# A helical minibinder for a Rhizocola hellebori GAF domain

A phenylalanine sits on the strands of this binding site, near a run of acidic residues and a helix bearing leucines, alanines and arginines. The target is a GAF domain-containing protein from Rhizocola hellebori, possibly a single domain of it.

Target sequence: MSARQLVEADGATFVALDGEKCFYADEDSISPLWKGERFPVEHCIGGWAMTHQQTAVVPDIRLDDRITQSFYARTFVRSLVMVPIDVPAPVSAVGVYWSRVRRATDEEVTRLIRLAEAAGQALHRIAPPREGS

Starting binder sequence: MSDDFDDALDDVLDDALEELRKLRKKNKKISEKLVDDIKDALKYILDTMKEILRDDDDDDGSLVSILLGVFLIVFRIMLKRIEIAVEEEEEEE

Folding the sequences together gives this model.
């Protein structure tokens, strides 16, 4: 039994910048989203959040011009919050998703930003060496 | 009520630390320093979650589920980074 069944969570993703693409590196979701997929940065909300160095609050995906509708057509997602990690130079983001139209409160967004900051600090401590060291 | 969530989060941390221990046994090149850094990182995230939940006067459960989901994702990313680092060392040999 996954932790999601113990609490009412619809979905979350970790999105990483990979060149000019967004890579959906992992997810924890009631049904499949985009884990393992790559999309052009300009076509995904994670790319928007990282490029603008801003949290995207999307209360209704059907009403937000930043949303590529075809990516969401077969998903449960109706609302989301996408939080970039490591502002002012974000190369990853965490997305959280609901199956209903929903406006996250300022307090909820602030708490998600605090968690994303902690995640960024944690990931920097254990980042493996990369090419060019 | 918030004490119940603190206990549940401590249990999640304990499970994550056990998975890390198993990974280290499988991957003998994982250093003690890397293990300690990961333990510290996991505790930092968990402590942040506990602070967020203490500040919330209205504990309706939806925030808890989101925070827990994010914690689990970050933990799996950390494990994947360890596996990649081990694979890169094997390729250099």
């Amino acid at each position: 039994m996954s932790a999601r069944q113990l609490v009412e969570a619809d979905g979350a993703t970790f999105v990483a910048l990979d060149g000019e693409k967004c890579f959906y590196a992992d997810e924890d979701s009631i049904s499949p989203l985009w884990k393992g997929e790559r999309f052009p940065v300009e076509h995904c909300i994670g790319g928007w959040a990282m490029t603008h160095q801003q949290t995207a609050v999307v209360p209704d995906i059907r009403l937000d011009d930043r949303i590529t509708q075809s990516f969401y057509a077969r998903t449960f997602v109706r609302s989301l919050v996408m939080v970039p990690i490591d502002v002012p130079a974000p190369v990853s983001a965490v997305g959280v998703y609901w199956s209903r139209v929903r406006r996250a409160t300022d307090e909820e967004v602030t708490r998600l930003i605090r968690l994303a900051e902690a995640a960024g600090q944690a990931l920097h401590r254990i980042a493996p060496p990369r090419e060019g060291s | 009520m918030s004490d119940d969530f603190d206990d549940a989060l401590d249990d999640v941390l304990d499970d994550a630390l056990e998975e890390l221990r198993k990974l280290r046994k499988k991957n003998k090149k994982i250093s003690e320093k890397l293990v300690d850094d990961i333990k510290d990182a996991l505790k930092y995230i968990l402590d942040t979650m506990k602070e967020i939940l203490r500040d919330d006067d209205d504990d309706d459960g939806s925030l808890v589920s989101i925070l827990l989901g994010v914690f689990l994702i970050v933990f799996r990313i950390m494990l994947k980074r360890i596996e990649i680092a081990v694979e890169e060392e094997e390729e250099e040999e």

All structures and binding effects described here come from computation, and none has been measured experimentally.

The 93-residue binder lays its second helix along the target helix running from Glu107 to Arg125, while its third reaches both that helix and the strands around Phe14. Each step makes one or more substitutions in the working design, the best binder so far, and is judged against it.

## The strand face and the helical arginines

Step 1 puts histidine in place of Ile73, which rests against the target's Ala12, Thr13, Phe14, Glu27 and Asp28. Predicted affinity falls sharply, and the substitution is dropped. No reliable pose emerges, but a polar ring probably fits poorly where a compact aliphatic group meets the strands.

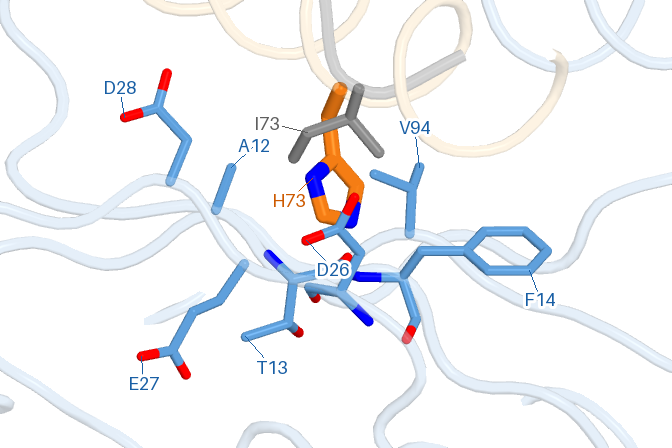
Histidine in place of Ile73 near Phe14, Glu27 and Asp28, with the old side chain gray, the new one orange and target residues blue. The close-ups each come from a single predicted structure, whose polar contacts are dashed; the discussion ignores those that don't recur across predictions.

Step 2 tries methionine in place of Ile52, which lies against the target's Arg111 and Arg114. This variant is predicted to bind worse and is set aside. Its placement is uncertain; the branched isoleucine may support the arginines' hydrocarbon stems better than a flexible chain can.

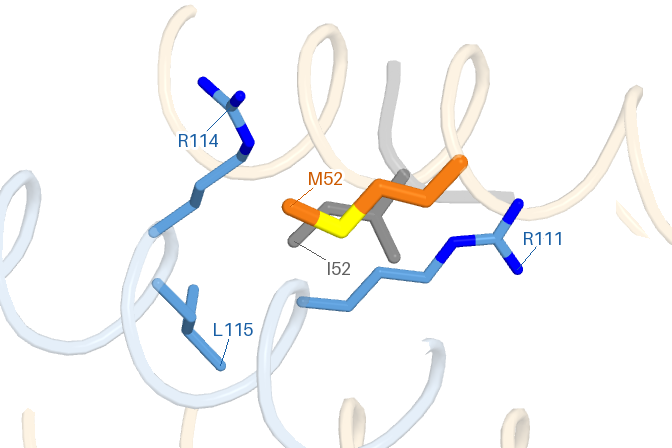
Methionine in place of Ile52, with the target's Arg111, Arg114 and Leu115.

Step 3 introduces arginine in place of Gly69, which only grazes the target's Asp28. The substitution is predicted to boost binding and enters the working design. Arg69 forms a salt bridge with Asp28, hydrogen bonds to the backbone of Ala9 and Asp28, and lies across Asp10 and Gly11. A long cationic side chain likely suits this acidic patch, outweighing the contacts that the binder's Leu34 and Arg81 lose.

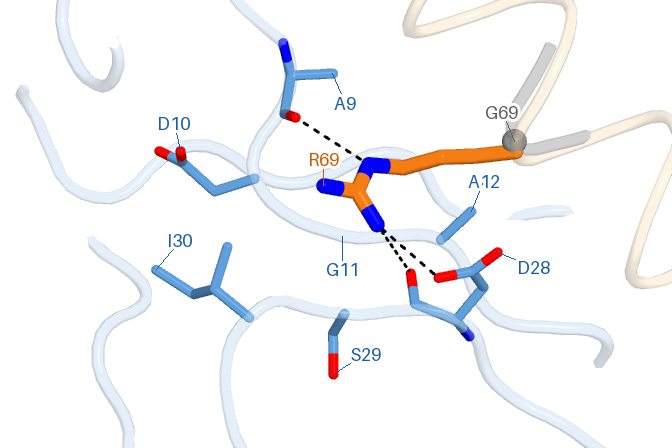
Arginine in place of Gly69, with the target's Ala9, Asp10, Gly11 and Asp28.

## Along the third helix

Step 4 combines alanine in place of Leu63, leucine in place of Ile77 and tyrosine in place of Ala85. Leu63 brushes the target's Arg111, Ile77 sits on Phe14, and Ala85 has no lasting partner. Predicted affinity is about the same, so none is kept. Leu77 reaches Phe14, Asp26 and Leu123, Tyr85 meets Pro129, and Ala63 makes no stable contact. Losses elsewhere, including the binder's Val70 against Val94, may offset these additions.

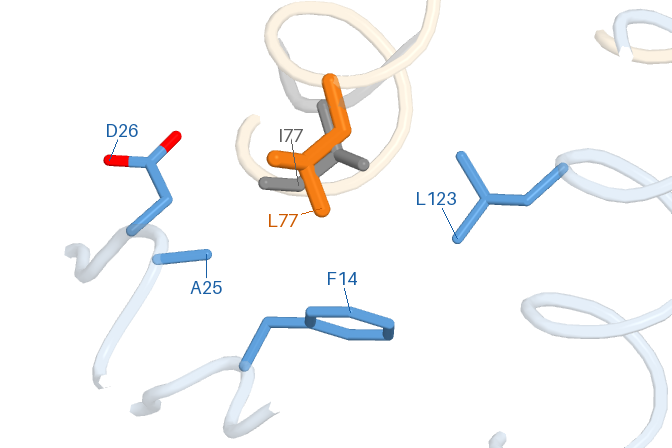
Leucine in place of Ile77, with the target's Phe14, Asp26 and Leu123.

Step 5 tests threonine in place of Ile77, the binder's contact with Phe14. Binding is predicted to be essentially unchanged, and isoleucine stays. Threonine still touches the ring, suggesting that a smaller branched side chain is enough here.

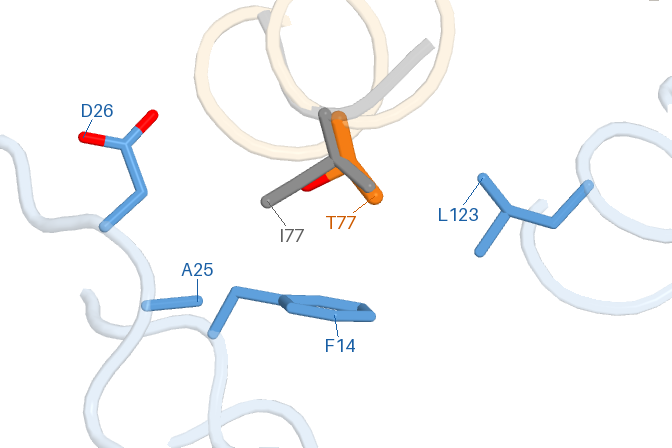
Threonine in place of Ile77, with the target's Phe14 and Leu123.

Step 6 sets glutamate in place of Met78, which covers the target's Ala122, Leu123 and Ile126. The result is expected to be a far weaker binder and is discarded. It has no dependable pose, plausibly because a carboxylate would give up water to sit on a nonpolar patch.

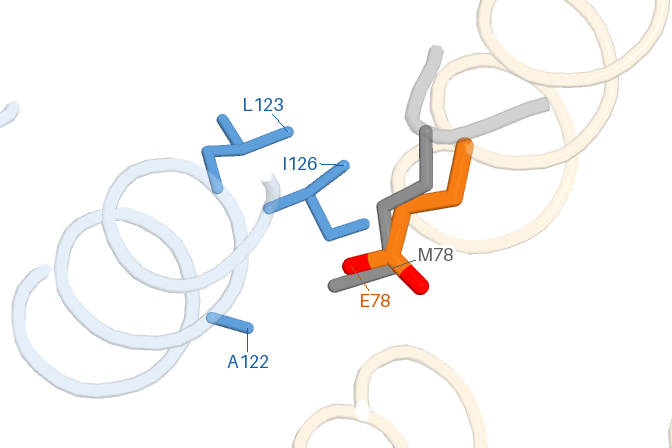
Glutamate in place of Met78, with the target's Ala122, Leu123 and Ile126.

Step 7 uses glutamine in place of Val70, which nestles against the target's Val94 and Leu115. This is predicted to diminish binding greatly, and valine remains. Glutamine touches the same residues, so the likely cost is burying an amide among hydrocarbons. Peripheral contacts also disappear, including the salt bridge from the binder's Asp55 to Arg114.

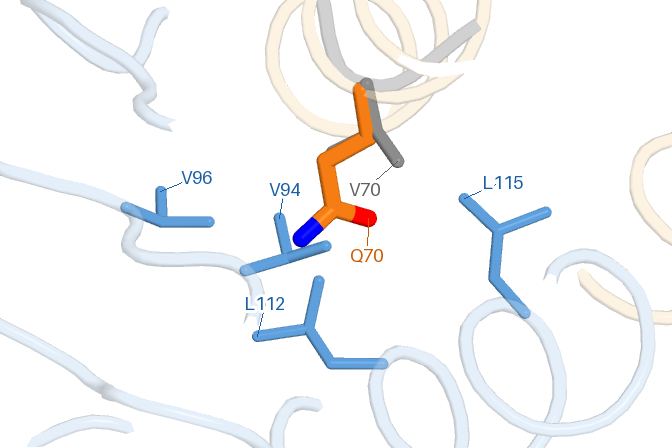
Glutamine in place of Val70, with the target's Val94, Val96, Leu112 and Leu115.

## Across the target helix

Step 8 brings phenylalanine in place of Ala41, glutamine in place of Tyr44 and leucine in place of Arg81. Ala41 touches the target's Ala122, Tyr44 lies on Ala118 and hydrogen bonds to Gln121, and Arg81 skims Leu123 and the stretch from Val87 to Pro90. The variant is far inferior by the score and goes no further.

The binder shifts: Phe41 spreads from Leu115 to Ala122, Gln44 hardly reaches Ala118, and Leu81 meets Ala127. The binder's Ile45 and Thr48 lose their hold on the target's alanines. The new ring may crowd this flat surface, though the substitutions cannot be judged separately.

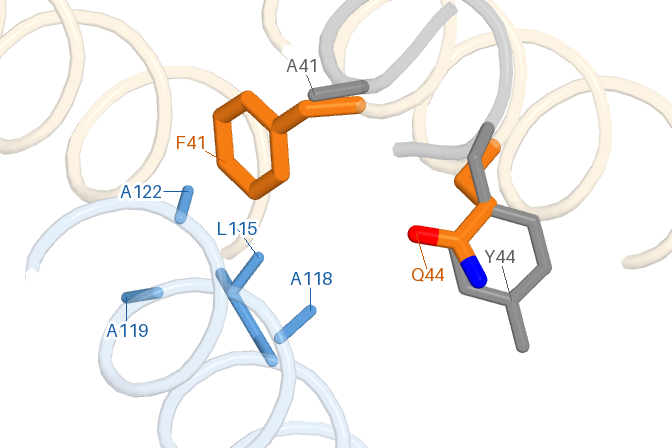
Phenylalanine in place of Ala41 and glutamine in place of Tyr44, with the old binder overlaid on the new pose near Leu115, Ala118, Ala119 and Ala122.

Step 9 has methionine in place of Asp55, which makes a backbone hydrogen bond to the target's Arg111 and a salt bridge with Arg114. Predicted affinity holds about level, and aspartate is retained. The hydrogen bond survives and the salt bridge does not. That charge pair seems dispensable, perhaps because the binder's Glu51 also pairs with Arg114.

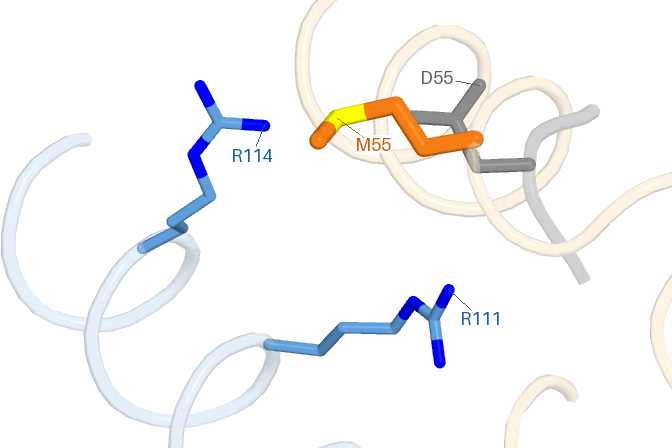
Methionine in place of Asp55, with the target's Arg111 and Arg114.

Step 10 joins alanine in place of Leu67, glutamine in place of Met78 and methionine in place of Arg81. Leu67 presses on the target's Leu115, Met78 covers Ala122, Leu123 and Ile126, and Arg81 has only glancing contacts. The combination is predicted to bind worse and is rejected. Ala67 scarcely reaches Leu115, Gln78 touches Ile126 and hydrogen bonds to the Ala122 backbone, and Met81 finds no steady partner. Thinner hydrophobic packing is a likely cause, with no single substitution isolated.

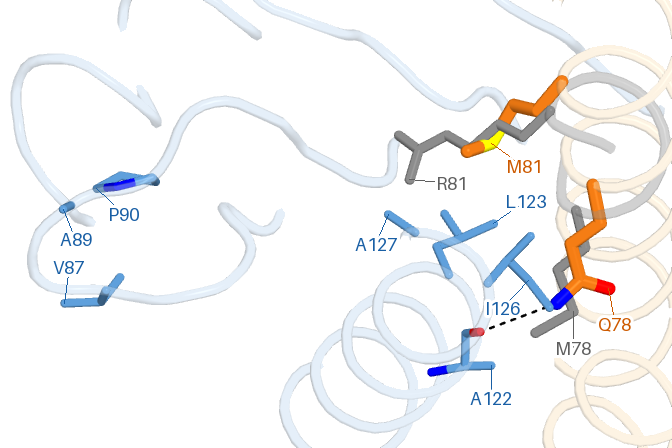
Glutamine in place of Met78 and methionine in place of Arg81, with the target's Pro90, Ala122, Leu123 and Ile126.

Step 11 places aspartate in place of Ala41, next to the target's Ala122. Predicted affinity rises, and Asp41 joins the working design. It keeps the Ala122 contact and forms a salt bridge with Arg125, as the binder's Asp37 now does too, while Tyr44 loses its hydrogen bond to Gln121. A short polar side chain probably suits this spot beside an arginine better than a methyl group.

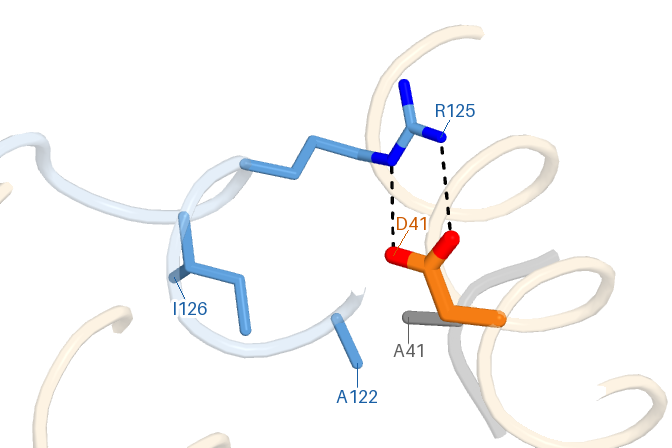
Aspartate in place of Ala41, with the target's Ala122, Arg125 and Ile126.

## The centre and rim of the interface

Step 12 makes serine in place of Asp60, glutamate in place of Val70 and methionine in place of Arg76 a single variant. Asp60 grazes the target's Arg4, Val70 contacts Val94 and Leu115, and Arg76 pairs with Asp26 and hydrogen bonds to the Glu27 backbone. The set is predicted to diminish binding severely and is abandoned. No trustworthy pose results. A buried charge at position 70 is a suspect, given step 7, but losing Arg76 could also contribute.

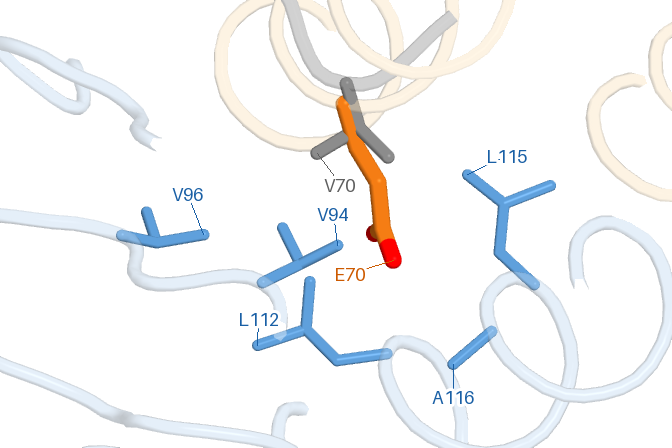
Glutamate in place of Val70, with the target's Val94, Val96, Leu112 and Leu115.

Step 13 takes serine in place of Asp37, phenylalanine in place of Leu63 and valine in place of Ile73. Asp37 pairs with the target's Arg125, Leu63 brushes Arg111, and Ile73 spans Ala12 to Phe14 along with Glu27 and Asp28. This design is expected to be a stronger binder, and all three are carried forward.

Phe63 lies against Glu108, Arg111 and Leu112, Val73 rests on Phe14 and Asp26 to Asp28, and Ser37 hardly touches Arg125. The ring's added coverage or valine's fit on the strands may help, but the gain belongs to the group.

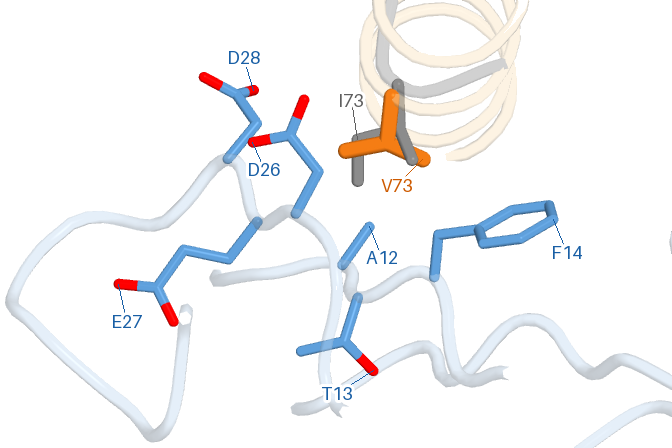
Valine in place of Ile73, with the target's Phe14, Asp26, Glu27 and Asp28.

Step 14 offers arginine in place of Ala85, which has no persistent target contact. Predicted affinity barely moves, and alanine stays. Arg85 only skims the target's Arg125 and Ile126, so it probably lies too far out to matter, although the binder's Lys80 gains a salt bridge with Asp26.

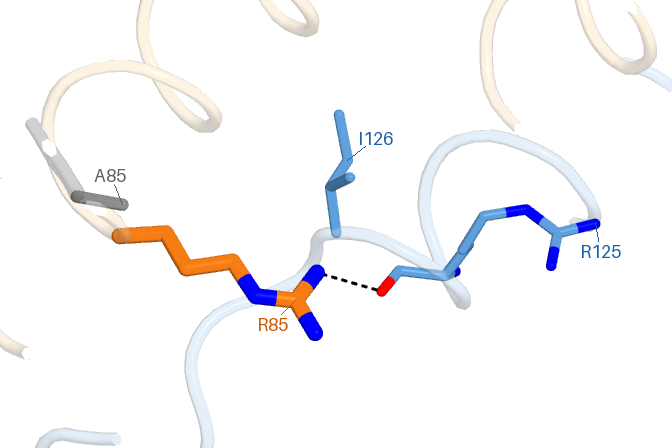
Arginine in place of Ala85, with the target's Arg125 and Ile126.

Step 15 groups asparagine in place of Glu51, leucine in place of Asp55 and glutamate in place of Val73. Glu51 and Asp55 both pair with the target's Arg114, while Val73 sits on Phe14 and Asp26 to Asp28. The variant is predicted to bind much worse and is not kept. Its pose is unresolved. Removing both partners of Arg114 could hurt, as could pushing a carboxylate toward the acidic strand.

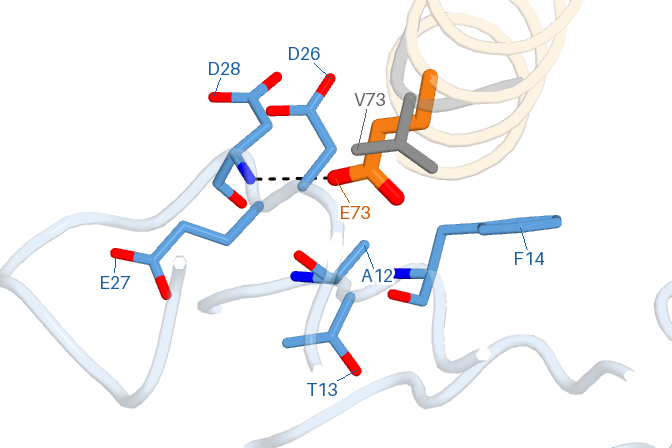
Glutamate in place of Val73, with the target's Phe14, Asp26, Glu27 and Asp28.

Step 16 examines arginine in place of Phe63, whose ring lies on the target's Glu108, Arg111 and Leu112. The substitution is inferior by the score, so phenylalanine remains. Arg63 gives up that packing and brings a positive charge close to Arg111, while the binder's Leu67 loses Leu115. Repulsion and lost coverage probably both contribute.

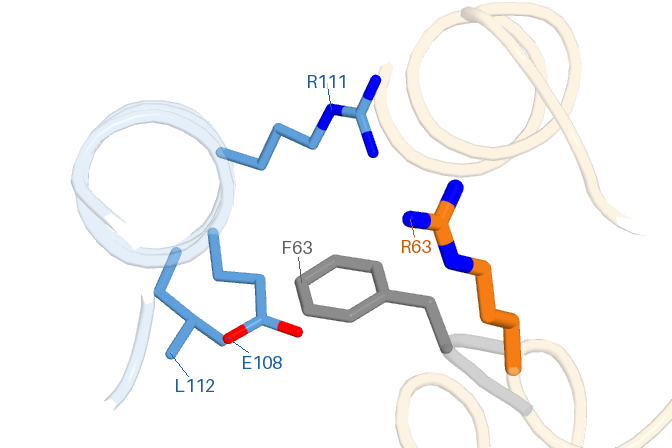
Arginine in place of Phe63, with the target's Glu108, Arg111 and Leu112.

Step 17 puts serine in place of Asp41, which touches the target's Ala122 and pairs with Arg125. The two are expected to bind about equally, and aspartate is kept. Ser41 hydrogen bonds to the Ala122 backbone, and the binder's Tyr44 regains its bond to Gln121. These interactions may compensate for the salt bridge, so a charge does not appear essential here.

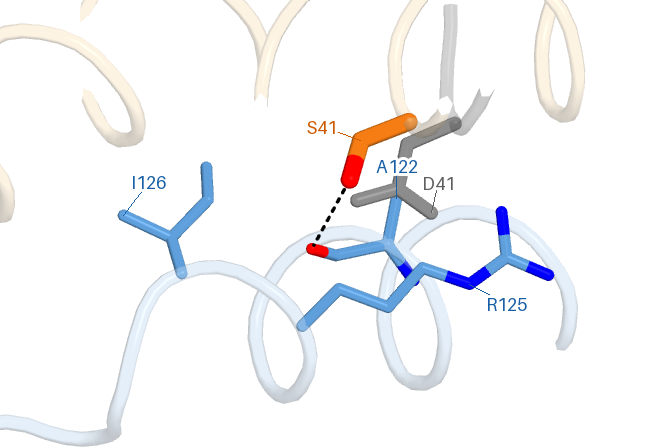
Serine in place of Asp41, with the target's Ala122, Arg125 and Ile126.

## The whole interface

The best design is the one from step 13, carrying Ser37, Asp41, Phe63, Arg69 and Val73. It is predicted to bind far better than the starting binder, and its interface is modelled with confidence.

Final binder sequence: MSDDFDDALDDVLDDALEELRKLRKKNKKISEKLVDSIKDDLKYILDTMKEILRDDDDDDGSFVSILLRVFLVVFRIMLKRIEIAVEEEEEEE

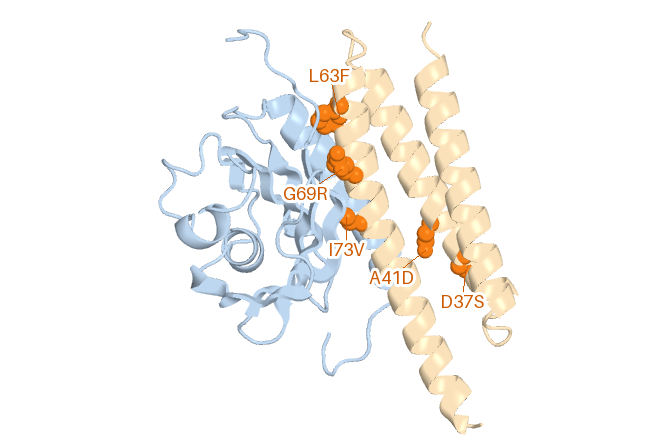
The final complex, with the target pale blue, the binder pale orange and side chains that differ from the start as orange spheres.

The predictions favor a nonpolar centre in the binder: Val70 against the target's Val94 and Leu115, Met78 over Ala122 and Ile126, and a compact aliphatic residue at position 73 on Phe14. Isoleucine is preferred to methionine at position 52, and phenylalanine to arginine at position 63, both beside the target's Arg111.

Around that centre, they favor polar groups matched to the target. Arginine at binder position 69 engages Asp28 and nearby backbone, and a short polar residue at position 41, aspartate or serine, suits the area by Ala122 and Arg125. The binder's Arg76 and Glu51 retain salt bridges to Asp26 and Arg114, though neither is tested alone. Positions 55, 77 and 85 tolerate the single substitutions tried.

By these predictions, a binder should avoid polar or charged side chains at positions 70 and 73, a carboxylate at 78, a positive charge at 63 and, less certainly, a bulky ring at 41.